# A minibinder at the surface of ketosteroid isomerase

Target, ketosteroid isomerase: MERWIRDYFDACNSGNEARIAAYFEPDGVHYFPPGMYEGPFVGADVIARRWRAAVETLGSFWTVDHVICEPETRRAVIEWTHFKRHSNVMLRGDEWYIFSERGLIQEIRAYYASPQDGSLSALELGGFDYASRGYPLTAPEDA

Starting minibinder, 92 residues: LRVETLEVDVMRDGDIVVIIIVSLKVKATFDDGKIQDGYLYIIIFKDKNGNATISALLVTDDGTKKDFDYDELKKIPGLDPEILKLVLELAQ

Predicted structure:
């Protein structure tokens, strides 16, 4: 499960739709907090197309920071960072993964760090020392 | 350059400072007759004051990337006028 999630993020960072879609059940769904994307992304092809759009237009790059897996129930939780390199915005959050019996992603539920000021360039926890804890501070390809 | 739109997708990112991405899956015909599949991304940026800026990015499957400002975007042959209408509605 952990390797599947890390490889899924590598596919997202590549912007390759076919690679991204291959990690999902065809009817897979990605949920977000209200107001982020006008609603969930429904379907593997929609998810893949929108992540490619994010890479191409926002300069999106994601990291998997930590992973906890429960194989018996086919569930995982991760911490992630999303760099939007074209606007120098960074988001951090958590998300749940539900896997199908075939081992494909059936559902993702994303939860964002939500400071009261949503216009900040870094949407992350306050008073948490990301650097000393080994979290990424910038995108790996920042030039 | 001439484009034929095959599919349209709209993705809104953010709520105070908003980026709306209209993704057009296109067949692009270049002046030399070469045909490439790809995407024309129309990017609508809205600042906190509600001012909108419209630009576009063509990305073809062979890796060609070409940027457009709004005046150039309006002039792309084959672009459906209903798509420009949608873009202007989203920009308001």
């Amino acid at each position: 499960m952990e390797r599947w999630i890390r490889d899924y993020f590598d596919a997202c960072n590549s912007g390759n739709e076919a690679r991204i879609a291959a990690y999902f059940e065809p009817d897979g769904v990605h949920y977000f907090p209200p107001g982020m994307y006008e609603g969930p992304f429904v379907g593997a092809d929609v998810i893949a197309r929108r992540w490619r759009a994010a890479v191409e237009t926002l300069g999106s790059f994601w990291t998997v920071d930590h992973v906890i897996c429960e194989p018996e129930t086919r569930r995982a939780v991760i911490e992630w960072t999303h760099f939007k390199r074209h606007s120098n915005v960074m988001l951090r959050g958590d998300e749940w993964y539900i896997f199908s019996e075939r081992g494909l992603i059936q559902e993702i539920r994303a939860y964002y760090a939500s400071p009261q000021d949503g216009s900040l360039s870094a949407l992350e926890l306050g008073g948490f020392d990301y650097a000393s804890r080994g979290y990424p501070l910038t995108a790996p390809e920042d030039a | 350059l001439r484009v034929e739109t095959l599919e349209v997708d709209v993705m809104r990112d953010g709520d105070i400072v908003v980026i709306i991405i209209v993704s057009l899956k296109v067949k692009a015909t270049f002046d030399d007759g070469k045909i490439q599949d790809g995407y024309l991304y129309i990017i609508i940026f809205k600042d906190k004051n509600g001012n909108a800026t419209i630009s576009a990015l063509l990305v073809t499957d062979d890796g060609t990337k070409k940027d457009f400002d709004y005046d150039e975007l309006k002039k792309i042959p084959g672009l459906d006028p209903e798509i420009l209408k949608l873009v202007l509605e989203l920009a308001q």

The site comprised a target helix running through Arg49 to Leu58, a loop around Tyr37, and nearby Glu17 and Lys84. The binder laid a β-sheet across it. On its first strand, Glu7, Asp9 and Asp13 paired with target Arg49, Arg50 and Lys84, while Met11 rested on target Tyr37 and Arg50. Binder Ile19, Ile21, Tyr39, Tyr41, Ile43 and Val59 covered the helix.

All structures and binding outcomes here were computational estimates, and none was measured. Replacements always refer to the binder.

## The first strand and the sheet face

With Met11Phe, Gly14Leu and Val59Lys, predicted affinity fell far below that of the start. Phe11 added target Ala53 to its neighbours, Leu14 made a backbone hydrogen bond with target Met36, and Lys59 paired with target Glu56. However, binder Tyr39 stopped packing against target Glu17 and Arg49, and binder Asp61 lost target Arg52. The bulkier side chains may have shifted the sheet.

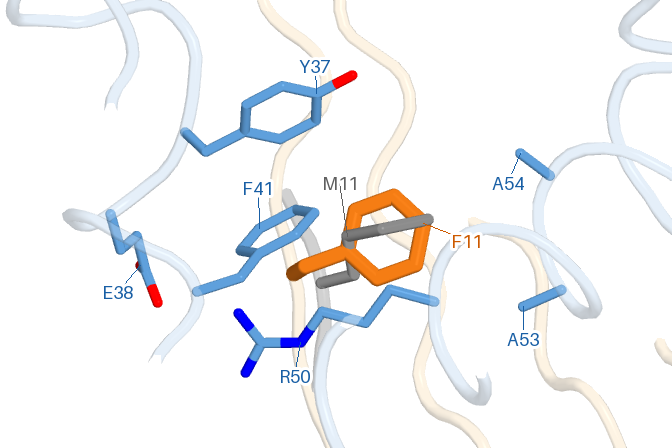
Met11Phe near target Tyr37, Arg50 and Ala53, with the old side chain gray, the new one orange and target residues blue. Throughout, dashed lines are the polar contacts of just the one model drawn; some don't hold up in repeat predictions, and the text doesn't count them.

Computed against the start, Glu7Lys with Tyr39Arg was strongly negative for binding. No reliable complex emerged. Both original residues had contacted target Arg49, and the tyrosine also met target Arg52, so the new positive charges were plausibly repelled.

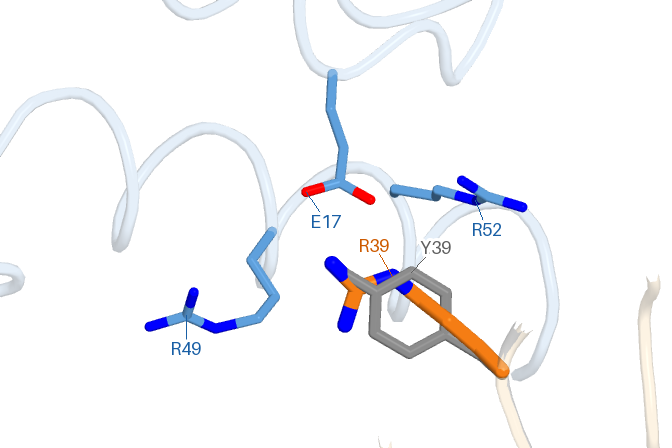
Tyr39Arg laid onto the earlier pose, beside target Glu17, Arg49 and Arg52.

When Asp13Glu and Ile16Val were introduced, the predicted verdict was improvement, and this design became the running best. Glu13, one methylene longer, kept the salt bridge to target Lys84 and added a hydrogen bond to target Tyr37, while binder Met11 gained target Phe41. Position 16 made no stable contact before or after, so glutamate's reach was the likelier cause.

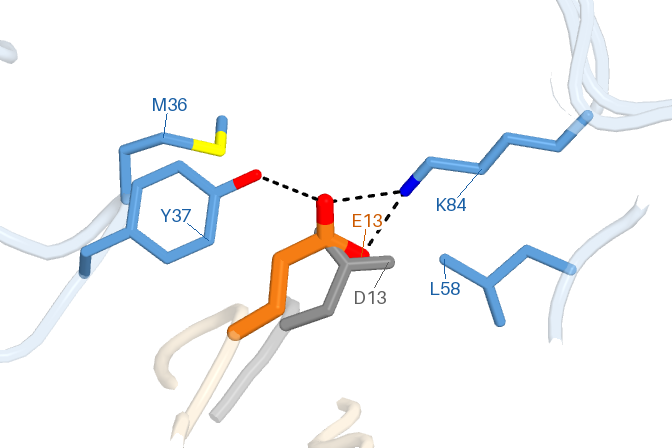
Asp13Glu among target Tyr37, Leu58 and Lys84.

As a result of Val10Ile, Ile19Met and Tyr41Phe, modelled affinity dropped sharply. All three positions kept their partners, and only the salt bridge from binder Asp61 to target Arg52 disappeared. The missing hydroxyl or altered packing may have mattered, but the contacts did not explain so large a loss.

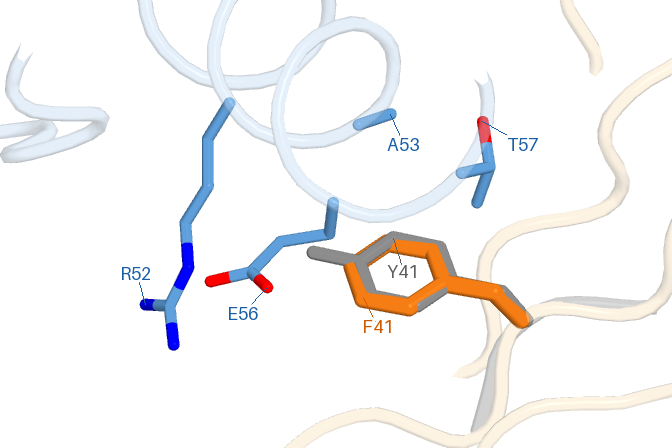
Tyr41Phe against target Ala53, Glu56 and Thr57.

With Met11Asp, Ile21Thr and Tyr39Gly, affinity was expected to decrease greatly. The binder could not be placed with confidence. Together these replacements removed much of the nonpolar surface that had covered target Tyr37, Thr57, Leu58 and the arginines, probably leaving too little to seat the sheet.

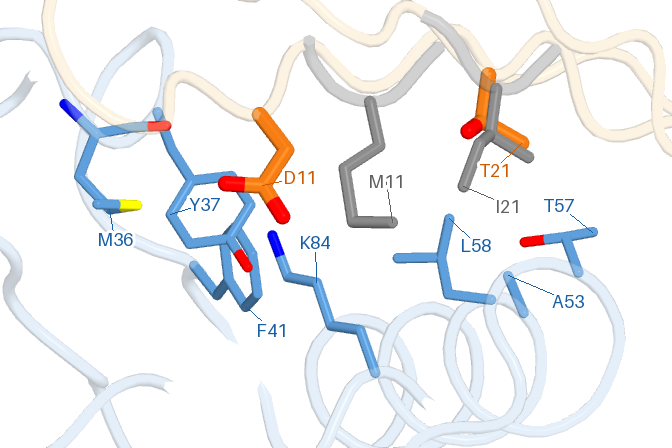
Met11Asp and Ile21Thr laid onto the earlier pose, near target Tyr37, Phe41, Thr57 and Leu58.

Compared with the running best, Glu13Asp with Gly14Lys was computed to weaken binding. The shorter acid still reached target Lys84 but lost its hydrogen bond to target Tyr37, and position 14 lost its backbone bond to target Met36. Both changes suggested a looser hold on the target loop.

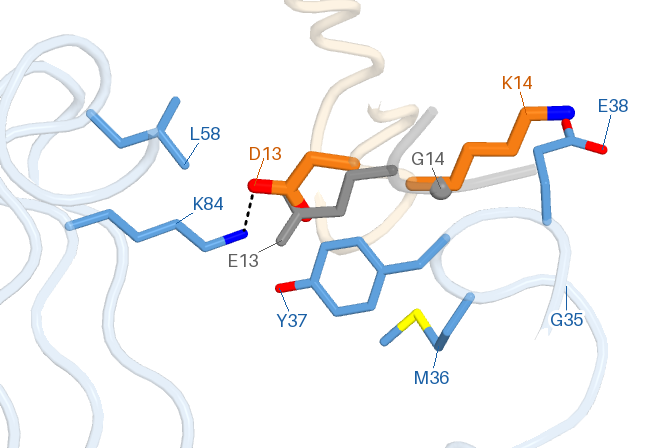
Glu13Asp and Gly14Lys beside target Met36, Tyr37 and Lys84.

For Asp9Pro with Met11Leu, the predicted verdict was severe impairment. No dependable pose was found. In the running best, binder Asp9 bridged target Arg49 and Arg50. Proline removed that charge along with a backbone NH useful in a strand, and branched leucine may have fitted less well than flexible methionine.

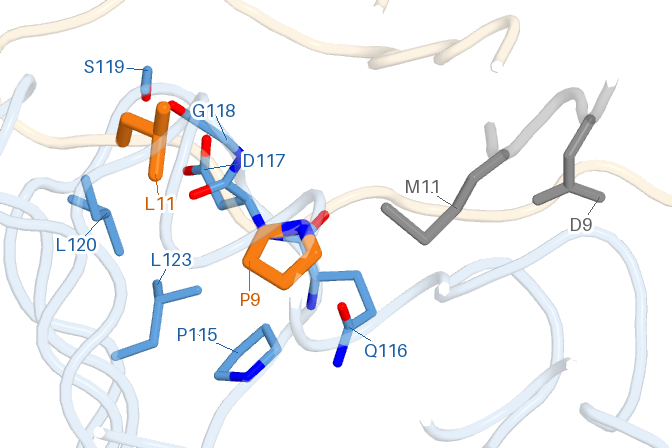
Met11Leu and Asp9Pro laid onto the earlier pose, with target Pro115 through Leu120 and Leu123.

Following Glu7Arg, Asp9Glu and Tyr41Met, computed affinity fell steeply. The new arrangement was uncertain, leaving only the old contacts as clues. Arg7 would have put a like charge near target Arg49, and Met41 gave up the ring that had covered target Ala53, Glu56 and Thr57.

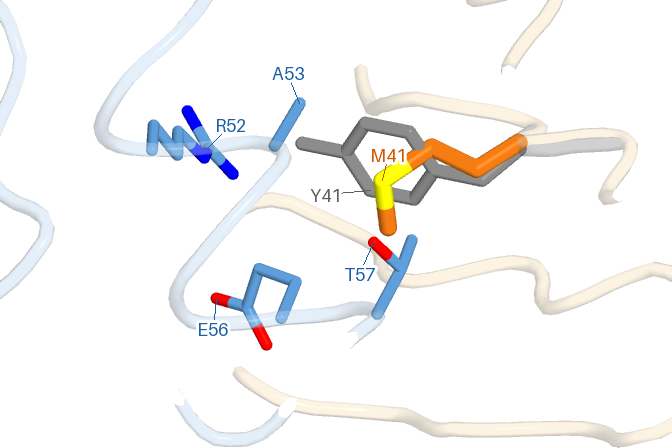
Tyr41Met laid onto the earlier pose, by target Ala53, Glu56 and Thr57.

## Along the target helix

With Asp15Ser, Tyr39Glu and Leu57Tyr, binding was predicted to be far weaker. The complex had no trustworthy geometry. Binder Tyr39 had hydrogen-bonded to target Glu17, so glutamate there probably set acid against acid while sacrificing ring packing. The other two positions had only grazed the target, although the larger Tyr57 could have added crowding.

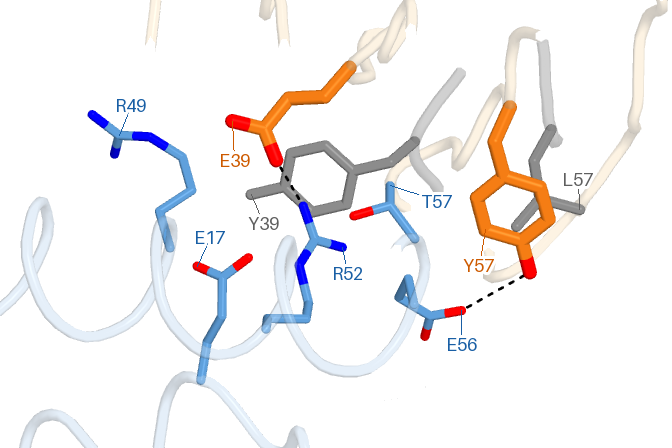
Tyr39Glu and Leu57Tyr near target Glu17, Arg52 and Glu56.

Computed against the running best, Asp15Thr, Ile19Thr and Val59Ala were positive for binding, and all three were carried forward. Thr15 settled against target Gly35, while the smaller Thr19 and Ala59 still touched target Leu58 and Glu56, respectively. Binder Glu13 gained packing with target Leu58 but lost its hydrogen bond to target Tyr37, and binder Met11 lost target Phe41. Less bulk may have let the sheet sit more comfortably, though no single replacement could be credited.

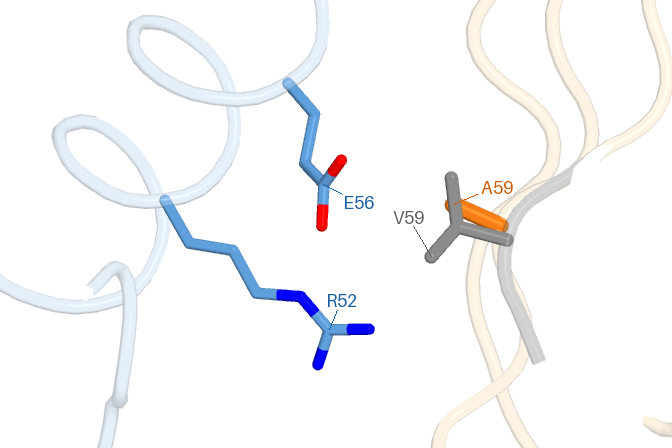
Val59Ala beside target Arg52 and Glu56.

When Gly14Lys and Tyr41Asp were introduced, the modelled verdict was a large impairment. Lys14 bonded to the backbone of target Met36, and Asp41 formed a salt bridge with target Arg52. Yet position 41 no longer covered target Ala53 and Glu56, and binder Asp9 lost its bridge to target Arg49. The new polar contacts apparently could not make up the difference.

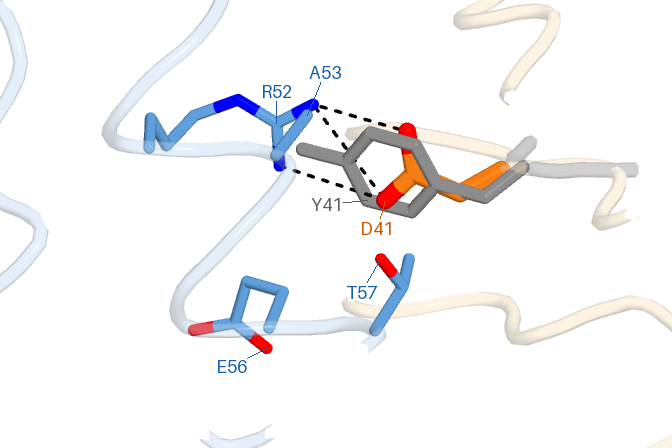
Tyr41Asp among target Arg52, Ala53, Glu56 and Thr57.

## Between target Lys84 and the arginines

As a result of Glu13Asp and Ile42Val, predicted affinity decreased. Asp13 retained only its salt bridge to target Lys84, and position 42 had no steady contact either way. Binder Asp9 and Val10 lost their bonds to target Arg50, and binder Met11 left target Tyr37, as though the shorter acid had tugged the strand out of place.

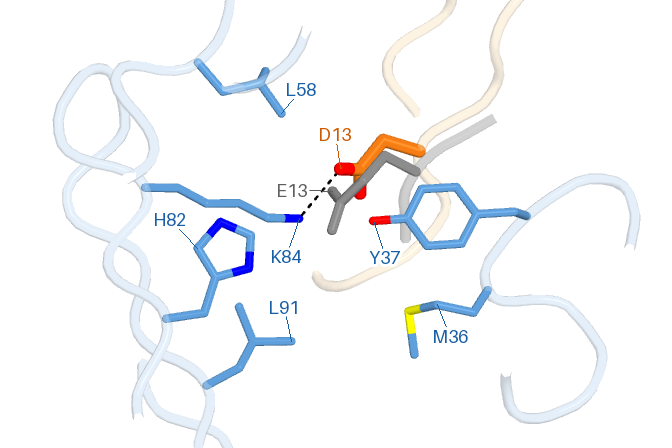
Glu13Asp near target Tyr37, Leu58 and Lys84.

With Gly14Lys, Ser23Asp and Tyr70Leu, affinity was expected to decline. Lys14 engaged target Met36, and position 70 stayed out of the interface. Asp23 formed a salt bridge with target Arg49 while binder Asp9 lost its own, suggesting that the two acids competed for one partner. Binder Tyr39 also lost packing with target Glu17.

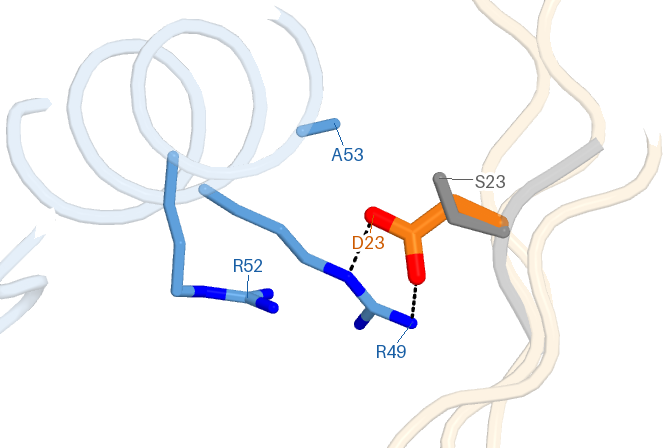
Ser23Asp beside target Arg49, Arg52 and Ala53.

Relative to the running best, Arg12Ile, Glu13Asp and Glu82Asn were computed to be negative for binding. Asp13 kept most of its contacts this time, and binder position 82 had no lasting ones. Ile12 exchanged hydrogen bonds to target Gly35 and Tyr37, and packing against target Glu38, for a backbone bond to that glutamate. Arginine's long, hydrogen-bonding side chain may have suited this loop better.

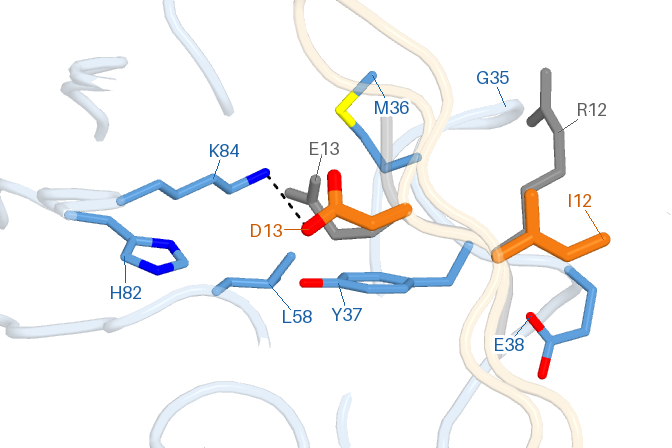
Glu13Asp and Arg12Ile by target Gly35, Tyr37, Glu38 and Lys84.

For Met11Ser, Thr19Trp and Tyr41Arg, the predicted verdict was much weaker binding. No convincing placement was obtained. Serine probably left a gap beside target Tyr37, tryptophan may have crowded target Leu58, and arginine would have brought positive charge close to target Arg52.

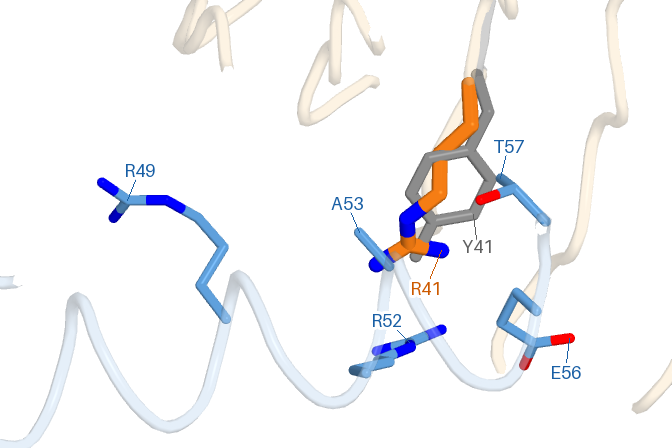
Tyr41Arg laid onto the earlier pose, near target Arg52, Ala53, Glu56 and Thr57.

Following Glu13Asp and Phe45Ala, modelled affinity went down. Asp13 held target Tyr37 and Lys84 but lost target Leu58, and binder Asp9 and Val10 again gave up their bonds to target Arg50. Position 45 had no regular target partner, so any effect of removing its ring was presumably indirect.

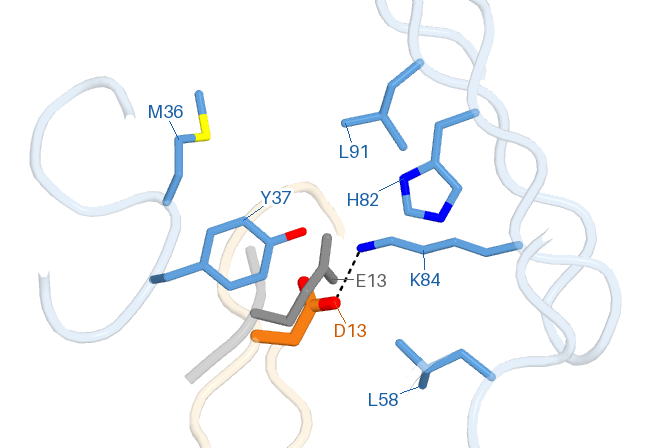
Glu13Asp among target Tyr37, Leu58, Lys84 and Leu91.

With Glu7Asp, Gly14Lys and Val17Gln, predicted affinity stayed about the same, and the running best was kept. Asp7 paired with target Arg49 and Lys14 bonded to the backbone of target Met36, but binder position 17 left target Ser119 and binder Glu13 left target Leu58. Gains and losses seemed to cancel.

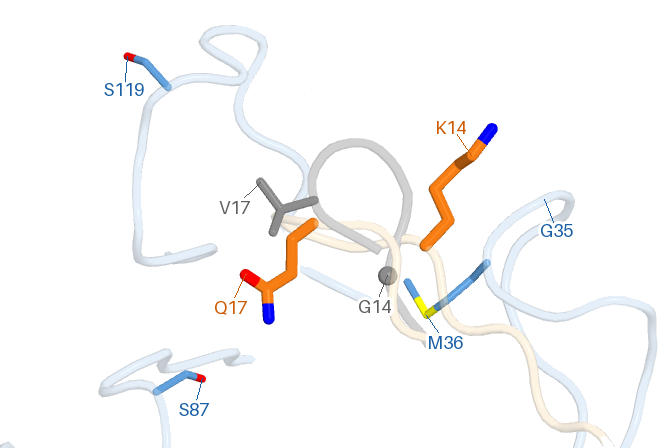
Gly14Lys and Val17Gln near target Gly35, Met36, Ser87 and Ser119.

Computed against the running best, Gly14Lys with Tyr41Glu was strongly negative for binding. The pose could not be trusted. Because Lys14 had been tolerated in the previous design, suspicion fell on Glu41, which removed the ring and would have placed an acid near target Glu56.

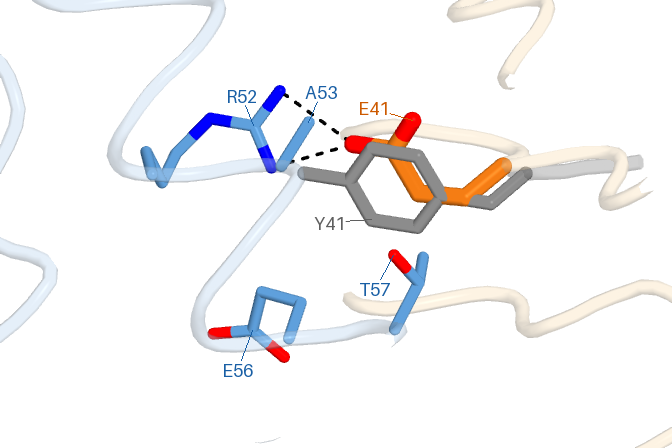
Tyr41Glu beside target Arg52, Ala53, Glu56 and Thr57.

## The interface as a whole

The best design overall carried Asp13Glu, Asp15Thr, Ile16Val, Ile19Thr and Val59Ala. It was predicted to bind better than the start, with a confidently modelled interface.

Final sequence: LRVETLEVDVMREGTVVVTIIVSLKVKATFDDGKIQDGYLYIIIFKDKNGNATISALLATDDGTKKDFDYDELKKIPGLDPEILKLVLELAQ

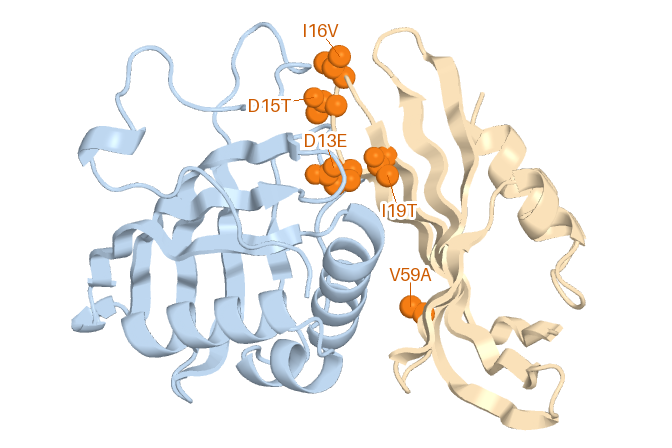
The final complex, with the target pale blue, the binder pale orange and side chains that differ from the start as orange spheres.

The predictions favored a binder with Tyr39 and Tyr41 lying across the target helix and flexible Met11 against target Tyr37 and Arg50. Every design that replaced one of these fared far worse, although always alongside other replacements. Around that centre, they favored binder Asp9 facing target Arg49 and Arg50, Arg12 along the target loop, and glutamate over aspartate at position 13, reaching target Lys84. Binder Asp61 and Lys65 complemented target Arg52 and Glu56, while Ile21 and Ile43 supplied packing against target Thr57. Small side chains at binder positions 15, 19 and 59 were favored as a group.

The predictions disfavored designs with charged residues in place of the tyrosines, positive charge near the target arginines, proline in the first strand, or extra bulk on the sheet face. They also gave no reward for new salt bridges that came at the expense of established contacts.